Building a nanobody interface on the EIIA 2 phosphotransferase protein of Lactobacillaceae

The target is EIIA 2 of the phosphoenolpyruvate-dependent sugar phosphotransferase system from Lactobacillaceae, possibly one domain of a longer protein: MTTIDYKNMIQKDCIFLNLKVADRHELFEQVGEKLKRIGYVKDTYVDALNEREAEFPTGLMTKYLPISLPHVDSVNVNRAFIAVVKNDKPIHMLQMGSNEDMQCEYFFFLGITDSSHQVILLQKFMQLLRDKSFVDRLICINNVDDMFEFMQEKFN

The binder is a nanobody of 120 residues, which begins as: QVQLVESGGGLVQAGGSLRLSCAASGSDSPFNAMGWYRQAPGKQREVVATSNIRYITEYADSVKGRFTISRDNDKNTVDLQMNNLKPEDTADYYCRAAKLGEGFQPLRYWGQGTQVTVSS

The predicted pose of the binder on its target:
Amino acid sequence: MTTIDYKNMIQKDCIFLNLKVADRHELFEQVGEKLKRIGYVKDTYVDALNEREAEFPTGLMTKYLPISLPHVDSVNVNRAFIAVVKNDKPIHMLQMGSNEDMQCEYFFFLGITDSSHQVILLQKFMQLLRDKSFVDRLICINNVDDMFEFMQEKFN
Amino acid sequence: QVQLVESGGGLVQAGGSLRLSCAASGSDSPFNAMGWYRQAPGKQREVVATSNIRYITEYADSVKGRFTISRDNDKNTVDLQMNNLKPEDTADYYCRAAKLGEGFQPLRYWGQGTQVTVSS
Repeated sequence: MTTIDYKNMIQKDCIFLNLKVADRHELFEQVGEKLKRIGYVKDTYVDALNEREAEFPTGLMTKYLPISLPHVDSVNVNRAFIAVVKNDKPIHMLQMGSNEDMQCEYFFFLGITDSSHQVILLQKFMQLLRDKSFVDRLICINNVDDMFEFMQEKFN
Repeated sequence: QVQLVESGGGLVQAGGSLRLSCAASGSDSPFNAMGWYRQAPGKQREVVATSNIRYITEYADSVKGRFTISRDNDKNTVDLQMNNLKPEDTADYYCRAAKLGEGFQPLRYWGQGTQVTVSS
């Protein structure tokens, strides 16, 4: 039975609540450099993010909150993570499956080291995003410590 | 079996134009994306342009305004019109197609490549 160690995947140094980027390219570059600097991803990560997102968009237009779930093949990742990212303004992304346009300001970058975990992580996010109380609490959190505690609570 | 066949490469003087073509066969489902990559001697392969199934395109910064990608879902083809070519565009150009397989794992297919040489 496959279980995901969410406690280890959710860390304070992977929570970035004050980004000010204008588009997806800037988002991936800035988040990717932060994750590389702390050793979570390889030098190939940002190029892989841009390649994968262009081929298979990760945006989710859920009932309560649009988000994206950028992720790449495990060869680009050193350590598993869920990076919580909030931009100051919505930016353009494409929807998973349909490739339709969307806008979003919340992003959860998924560091996947075991490919069997990808489906489980996607399903977990879809489950949480159907819960209005989860979304209402998420969007009220404006600091790293509170976001860390909230994410640990909801994933464990 | 999926096969991608490129054509249209060659030698061209700087400022000139070429059109690359790629035809895909052997897939029983549509590709999520088709596109063009290139690899210059001694360098890593890089993305040049992509087109998704809804004809939404993305371009490398180095080719924006000079290259145009076009996709035909009915013919399963993707073309790259290359204008105002520069010596730094010299590379092997590869057609690529991608779709999701089991477990959301990408399946990616490559052509054999076509050489583009831009002389100064």

Q: What does the starting nanobody touch?

A: The structures and the binding outcomes here all come from computation, not from measurement, so whether any of these designs really binds is unknown. Proteins of the target's family pass phosphate along during bacterial sugar uptake. Binder numbering simply counts along the chain and follows no antibody scheme.

In the starting model, the target offers three kinds of surface. The first is an acidic patch with a greasy neighbor: E51 and E55 on a helix, D73 and F56 in loops. The binder's CDR3 covers it, with R96 forming salt bridges to E51 and E55, R108 to E55 and D73, and A98, L100 and P106 resting against F56. From CDR1, N32 meets F56 and A33 meets E55, while framework Y37 hydrogen-bonds to E51.

The second is a strand region, L94, N99 and E100, met by CDR2 through N52, R54 and I56. Nearby, E58 of CDR2 pairs with the target's R24 and touches A54. The third is a helix carrying Q118 and V119, where F104 of CDR3 sits.

Q: Compare the N52→Q/K99→S/R108→F variant with the starting design, which is the current lead: which is predicted to bind the target more tightly?

A: The current lead, by a wide margin. N52 in CDR2 hydrogen-bonds to the target's N99, K99 in CDR3 only grazes F56, and R108 in CDR3 bridges E55 and D73. The model finds no trustworthy pose for the variant, so its new contacts cannot be read. One likely factor is that phenylalanine has no charge to offer two acidic residues, but the three substitutions are not separated. The lead stays.

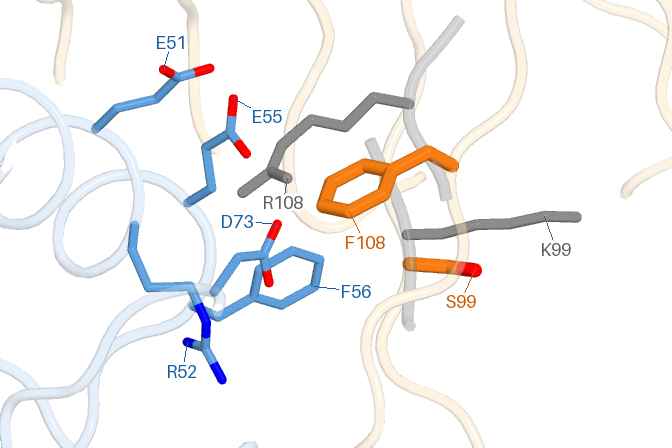
Close-up of R108→F and K99→S near target residues E51, R52, E55, F56 and D73, with the old side chains gray, the new ones orange and the target's residues blue. In every panel, a dashed line is a polar contact in that particular model; the text counts only contacts that most of the models share.

Q: Is predicted binding to the target diminished in the N52→R/R96→K/G103→P variant?

A: Yes, greatly diminished. N52 gives up its place beside the target's N99, R96 its salt bridges to E51 and E55, and G103, in CDR3, a slight touch on V119. No reliable pose emerges. Lysine keeps the positive charge at 96, so lost charge is not an obvious cause; the rigidity of proline at 103 may matter, though nothing here isolates it. The lead is unchanged.

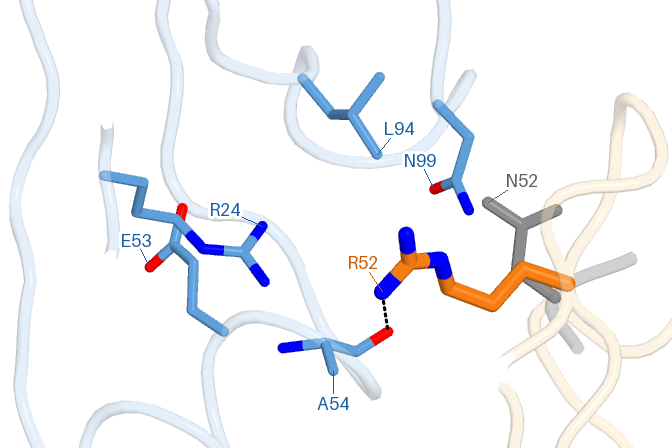
Close-up of N52→R with target residues R24, E53, A54, L94 and N99.

Q: What is predicted to happen to binding in the E58→V/R96→H/G103→T variant?

A: It likely goes down, and by a lot. In the lead, E58 of CDR2 forms a salt bridge with the target's R24 and lies against A54, while R96 holds E51 and E55. The variant has no dependable pose to compare. Valine cannot pair with R24, which probably hurts, but the substitutions at 96 and 103 may share the blame. The current lead carries on.

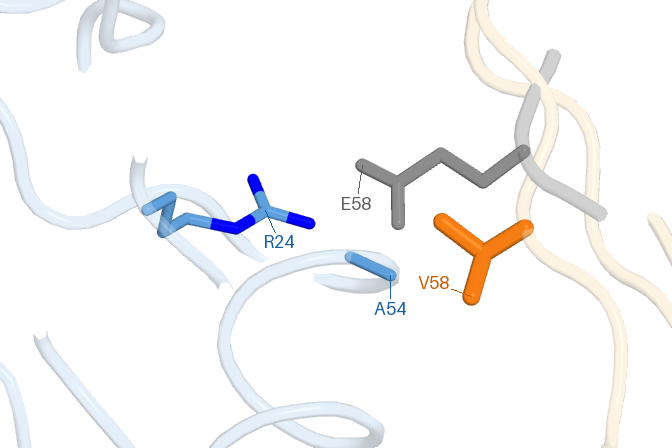
Close-up of E58→V with target residues R24 and A54.

Q: Compare the I56→F/E58→V/R96→Y variant with the current lead: which is predicted to bind more tightly?

A: The current lead, again by a large margin. I56 in CDR2 rests on the target's L94, E58 pairs with R24, and R96 pairs with E51 and E55. The model cannot place the variant with confidence. Valine and tyrosine both lack the charge of the residues they replace, so lost salt bridges are a reasonable inference; the effect of the larger ring at 56 cannot be told apart. Nothing is carried forward.

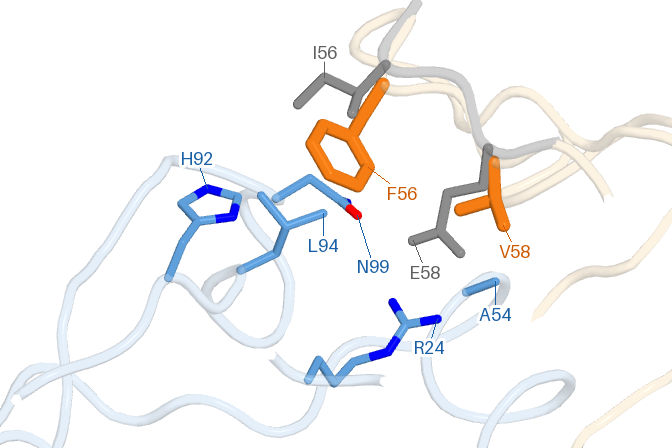
Close-up of I56→F and E58→V, the variant laid onto the earlier design's pose, with target residues R24, A54, H92, L94 and N99.

Q: Is predicted binding diminished in the R96→K/G103→N/F104→W variant?

A: No, it is essentially undiminished, and not improved either. K96 keeps the salt bridges to the target's E51 and E55. N103 grazes Q118 as well as V119, and W104 still rests on V119 while its backbone hydrogen-bonds to Q118, just as F104 does. The likely reason for the tie is that lysine preserves the charge and tryptophan the aromatic character. The lead stays as it was, with R96, G103 and F104.

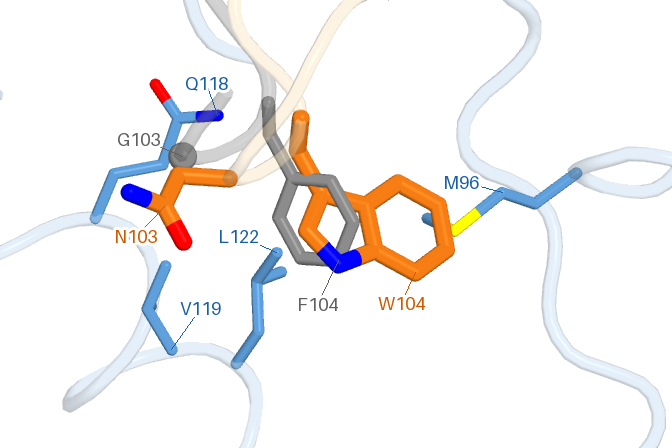
Close-up of F104→W and G103→N with target residues M96, Q118, V119 and L122.

Q: What is predicted to happen to binding in the L100→M variant?

A: It likely goes up, and this variant becomes the current lead. Position 100 lies in CDR3 against the target's F56, and M100 keeps that contact. As the only substitution, it earns the credit. Methionine is also nonpolar but longer and more flexible, so it may fit the aromatic ring better; the listed contact is the same before and after, so that remains a guess.

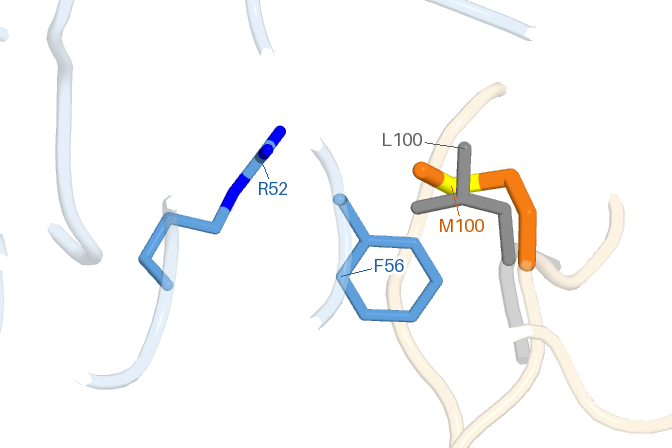
Close-up of L100→M with target residues R52 and F56.

Q: Compare the I53→A/R96→F/P106→L variant with the current lead: which is predicted to bind more tightly?

A: The current lead, by far. A53 in CDR2 touches the target's N99 as lightly as I53 does. L106 gains ground, reaching R52 and E55 as well as F56, and F104 adds L122. Yet F96 merely rests on E55 where R96 formed salt bridges with E51 and E55, and A98 loses both E55 and F56. The extra nonpolar contact probably does not repay the lost charge pairing, though the three substitutions came together. The lead is kept.

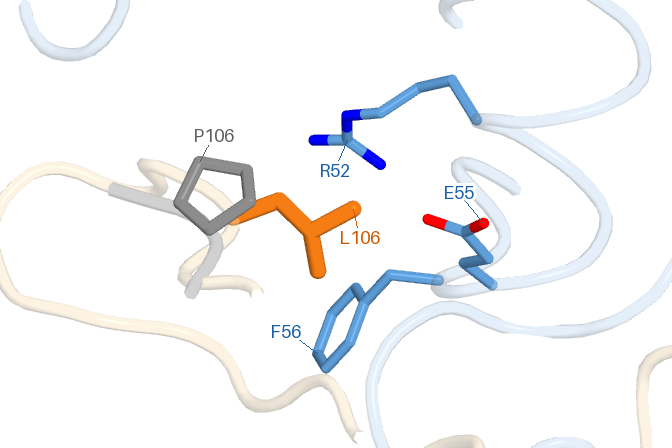
Close-up of P106→L with target residues R52, E55 and F56.

Q: Is predicted binding diminished in the I53→K/Y55→G/F104→W variant?

A: No, it is enhanced, and all three substitutions enter the current lead. K53 hydrogen-bonds to the backbone of the target's G97 and lies along N99, which I53 only grazed. W104 keeps V119, adds L122 and M126, and its backbone hydrogen-bonds to Q118. Position 55, in CDR2, has no steady target contact either way. The larger aromatic surface of tryptophan and the polar reach of lysine both plausibly help, but their shares are unknown.

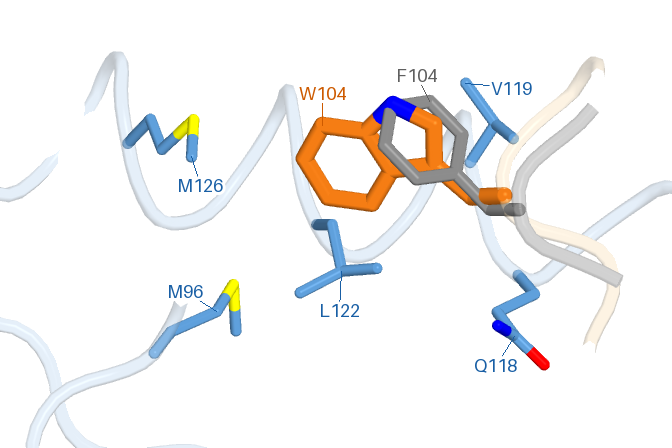
Close-up of F104→W with target residues M96, Q118, V119, L122 and M126.

Q: What is predicted to happen to binding in the N32→D/T57→P/P106→E variant?

A: It likely goes up, so this variant is the new current lead. D32 still meets the target's F56, and position 57, in CDR2, has no steady contact before or after. E106 stays on F56 and adds a salt bridge with R52 and a hydrogen bond to Q118, despite sitting near the like-charged D73. R108 gains F56 but loses its bridge to D73, R96 now pairs only with E55, and W104 loses its backbone bond to Q118. V47 newly meets E51, and T50 meets A54. The opposite charge facing R52 probably contributes, though the substitutions were not tested apart.

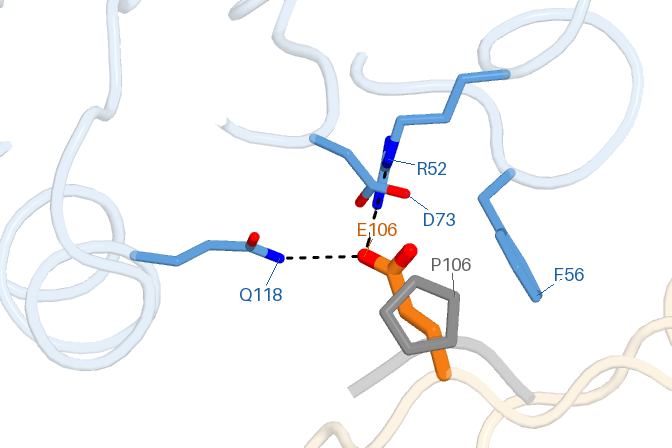
Close-up of P106→E with target residues R52, F56, D73 and Q118.

Q: Compare the E58→L variant with the current lead: which is predicted to bind more tightly?

A: The current lead, plainly though not overwhelmingly. L58 still touches the target's A54 but loses the salt bridge with R24. T50 also leaves A54, and R54 leaves E100. Because this substitution stands alone, the loss is its own: leucine has no charge to pair with R24, which is the likeliest reason. E58 stays.

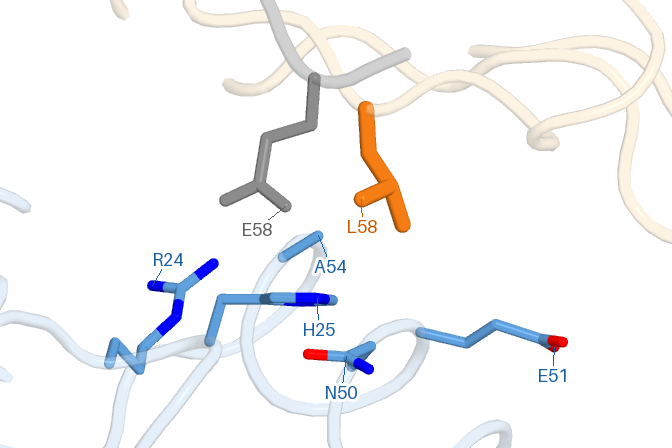
Close-up of E58→L with target residues R24, H25, N50, E51 and A54.

Q: Is predicted binding diminished in the R54→Q/A98→K/R108→K variant?

A: Yes, severely. In the lead, R54 of CDR2 hydrogen-bonds to the backbone of the target's N99, lies along N99 and E100, and forms a salt bridge with D101. A98 fits against E55 and F56, and R108 bridges E55. The variant yields no pose worth reading. Glutamine lacks the charge that pairs with D101, and that may count, but the other two substitutions cannot be excused. The lead holds.

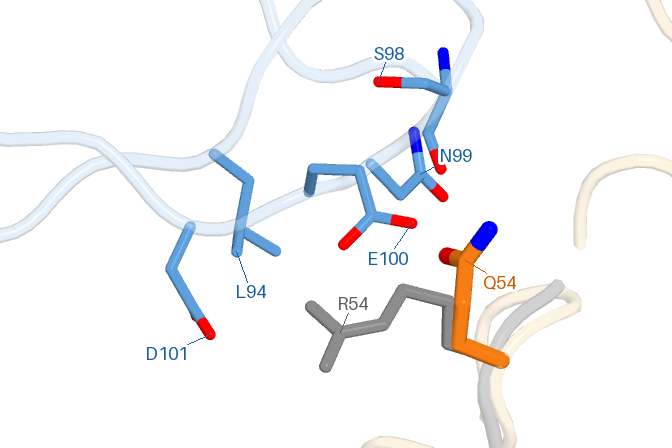
Close-up of R54→Q, the variant laid onto the earlier design's pose, with target residues L94, S98, N99, E100 and D101.

Q: What is predicted to happen to binding in the D32→Y/K53→L/I56→V variant?

A: It likely goes down, and steeply. The lead has D32 against the target's F56, K53 bonded to the backbone of G97 and resting on N99, and I56 on L94. The model does not settle on a credible arrangement for the variant. Leucine cannot supply the hydrogen bond of K53, a possible part of the loss, but no single substitution can be singled out. The lead remains.

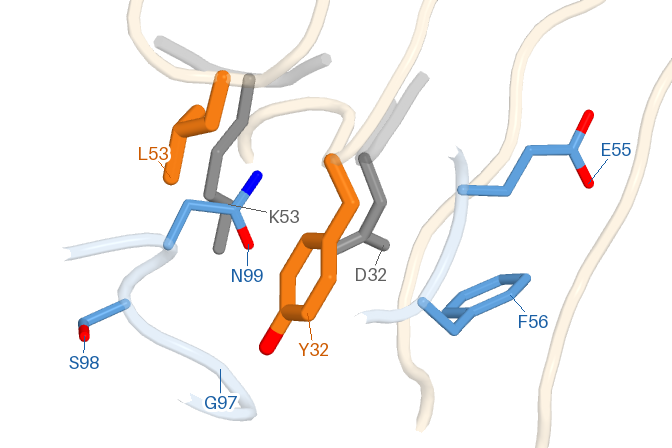
Close-up of D32→Y and K53→L with target residues E55, F56, G97, S98 and N99.

Q: Compare the D32→G/R54→L/R96→L variant with the current lead: which is predicted to bind more tightly?

A: The current lead, by a wide margin. G32 leaves the target's F56 and just brushes N99. L54 keeps only a faint touch on D101, without the salt bridge or the contacts with N99 and E100. L96 rests on E55 but no longer pairs with it. Y37 gains a hydrogen bond to E55, and K53 shifts its bond from the backbone of G97 to that of S98. Losing two positive charges opposite acidic residues is a likely cause, with the share of each unknown. Nothing changes in the lead.

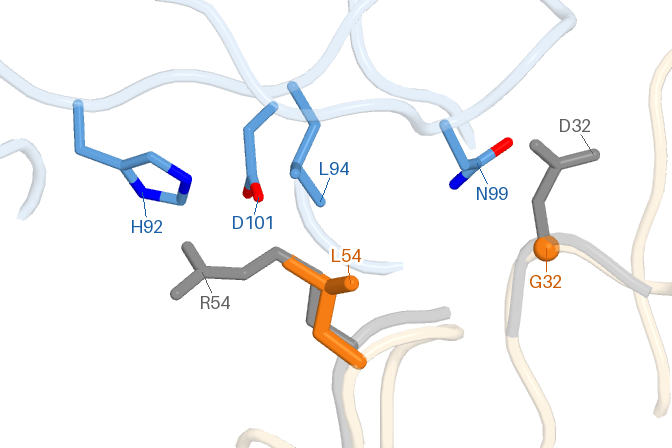
Close-up of R54→L and D32→G, the old binder laid onto the new pose, with target residues H92, L94, N99 and D101.

Q: Is predicted binding diminished in the D32→W/K53→Y/E58→D variant?

A: Yes, heavily. At stake are D32 on the target's F56, K53 at G97 and N99, and E58 with its bridge to R24 and contact with A54. No usable pose results. Aspartate keeps the negative charge at 58 but is shorter, so it may reach R24 less well; the bulky rings at 32 and 53 are equally open to suspicion. The lead is retained.

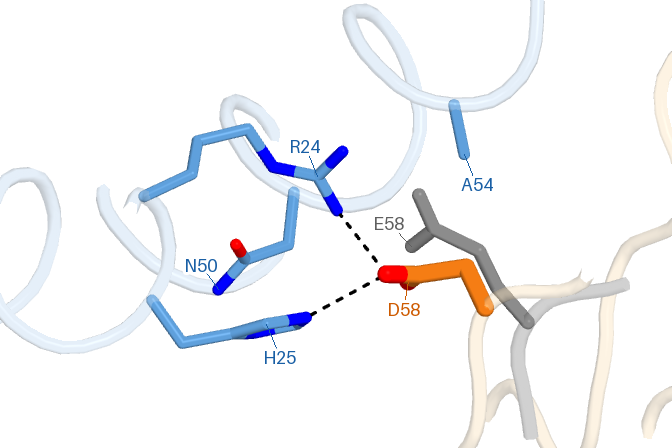
Close-up of E58→D with target residues R24, H25, N50 and A54.

Q: What is predicted to happen to binding in the K53→I/M100→E/E106→A variant?

A: It likely goes down, and by a lot. I53 only skims the target's N99. E100 still meets F56, and so does A106, but the salt bridge with R52 and the hydrogen bond to Q118 made by E106 are gone. R96 regains E51, and the backbone of W104 bonds to R52 and Q118, while V47, T50 and R54 lose contacts. The new bonds probably do not make up for the polar ones given up at 53 and 106, though a charged residue against F56 could matter too. The lead is untouched.

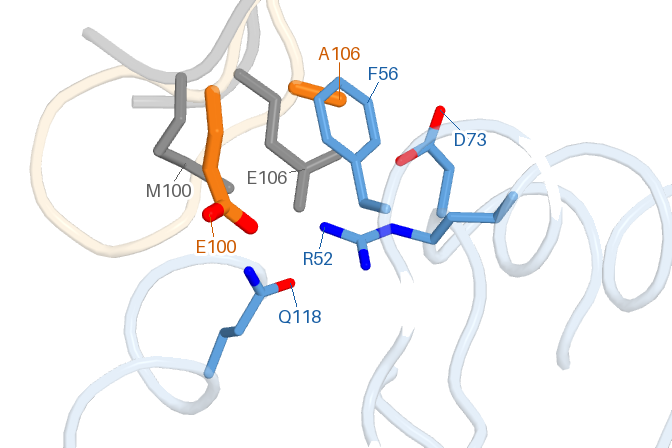
Close-up of E106→A and M100→E with target residues R52, F56, D73 and Q118.

Q: Compare the A33→I/K53→R/I56→V variant with the current lead: which is predicted to bind more tightly?

A: The current lead, by far. I33, in CDR1, still rests on the target's E55. R53 keeps the positive charge but only skims G97 and N99, and V56 has no steady contact where I56 met L94. R96 regains its bridge to E51, yet V47 leaves E51, and T50 and E58 leave A54. The smaller valine may fall short of L94, but the three substitutions cannot be ranked. The lead stands.

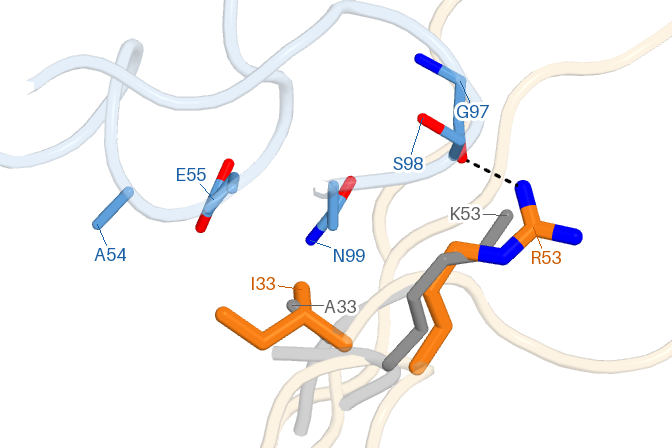
Close-up of K53→R and A33→I with target residues A54, E55, G97, S98 and N99.

Q: Is predicted binding diminished in the A98→P variant?

A: Yes, greatly, and this one substitution is responsible. A98 sits in CDR3 against the target's E55 and F56. With proline there, the model offers no pose it can support. Proline is rigid and may force the loop out of the shape it needs, though contacts that cannot be read cannot confirm this. A98 stays.

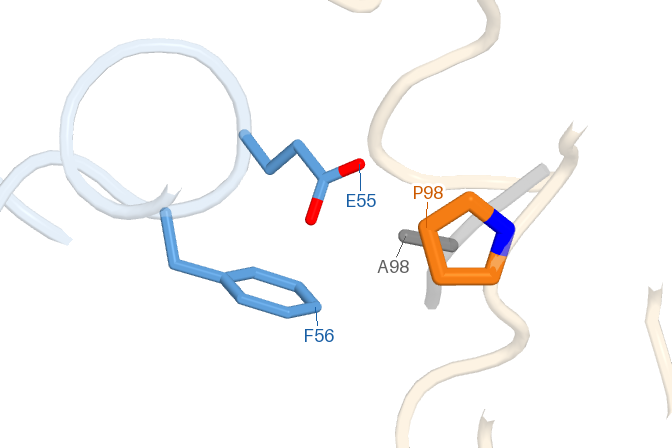
Close-up of A98→P, the variant laid onto the earlier design's pose, with target residues E55 and F56.

Q: What is predicted to happen to binding in the R108→L variant?

A: It likely stays put. R108 forms a salt bridge with the target's E55 and rests on F56, but it also sits near the like-charged R52. L108 makes only slight contact with E55 and F56. Losing an attraction and a repulsion together may roughly cancel, which would explain the tie. The lead keeps R108.

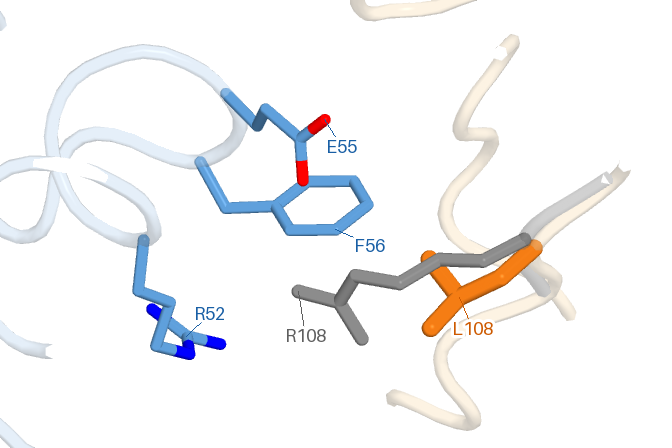
Close-up of R108→L with target residues R52, E55 and F56.

Q: Which design ends up as the overall best?

A: The one that combines L100→M, I53→K/Y55→G/F104→W and N32→D/T57→P/P106→E. It is predicted to bind far better than the starting design, with a confidently modelled interface. Its sequence is: QVQLVESGGGLVQAGGSLRLSCAASGSDSPFDAMGWYRQAPGKQREVVATSNKRGIPEYADSVKGRFTISRDNDKNTVDLQMNNLKPEDTADYYCRAAKMGEGWQELRYWGQGTQVTVSS

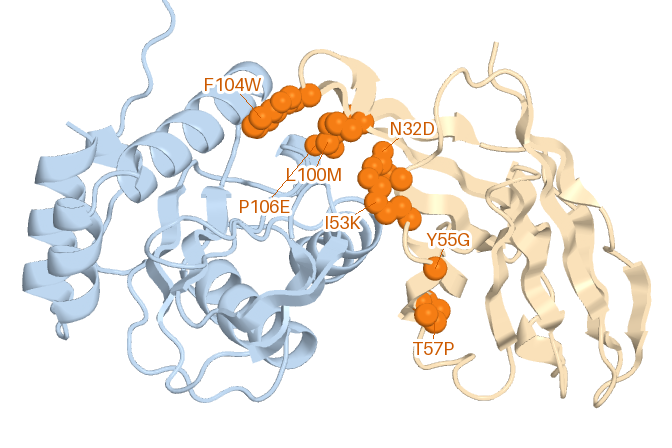
The whole final complex, with the target pale blue, the binder pale orange, and the side chains that differ from the start shown as orange spheres.

Q: What does this target want from a binder?

A: The predictions favor matching its charges first. Facing E51 and E55, position 96 wants a positive side chain: arginine serves, lysine holds the same bridges in a variant that ties, and every uncharged or weakly charged replacement appears in a variant that falls far behind, always with other changes. Facing R24, position 58 wants glutamate; leucine alone costs binding, and valine and aspartate occur only in losing combinations. Arginine at 54 suits N99, E100 and D101, and glutamate at 106 suits R52 and Q118, though neither has been tested alone.

Around F56, the predictions favor methionine at 100, the clearest single gain, and a small, non-proline residue at 98. Tryptophan at 104 suits the nonpolar surface of V119, L122 and M126; it appears in one tie and one gain, always in company. Lysine at 53 suits G97 and N99, and the one arginine tried there makes weaker contact. Isoleucine at 56 suits L94, and asparagine at 52 suits N99; their replacements all sit in losing combinations, so those lessons are tentative.

Position 108 is more forgiving, since leucine alone changes little. What to avoid, on these predictions, is trading a charge that faces an opposite charge for a greasy side chain, or putting proline at 98. A gained contact is also no guarantee, because several variants gain some and still fall well behind.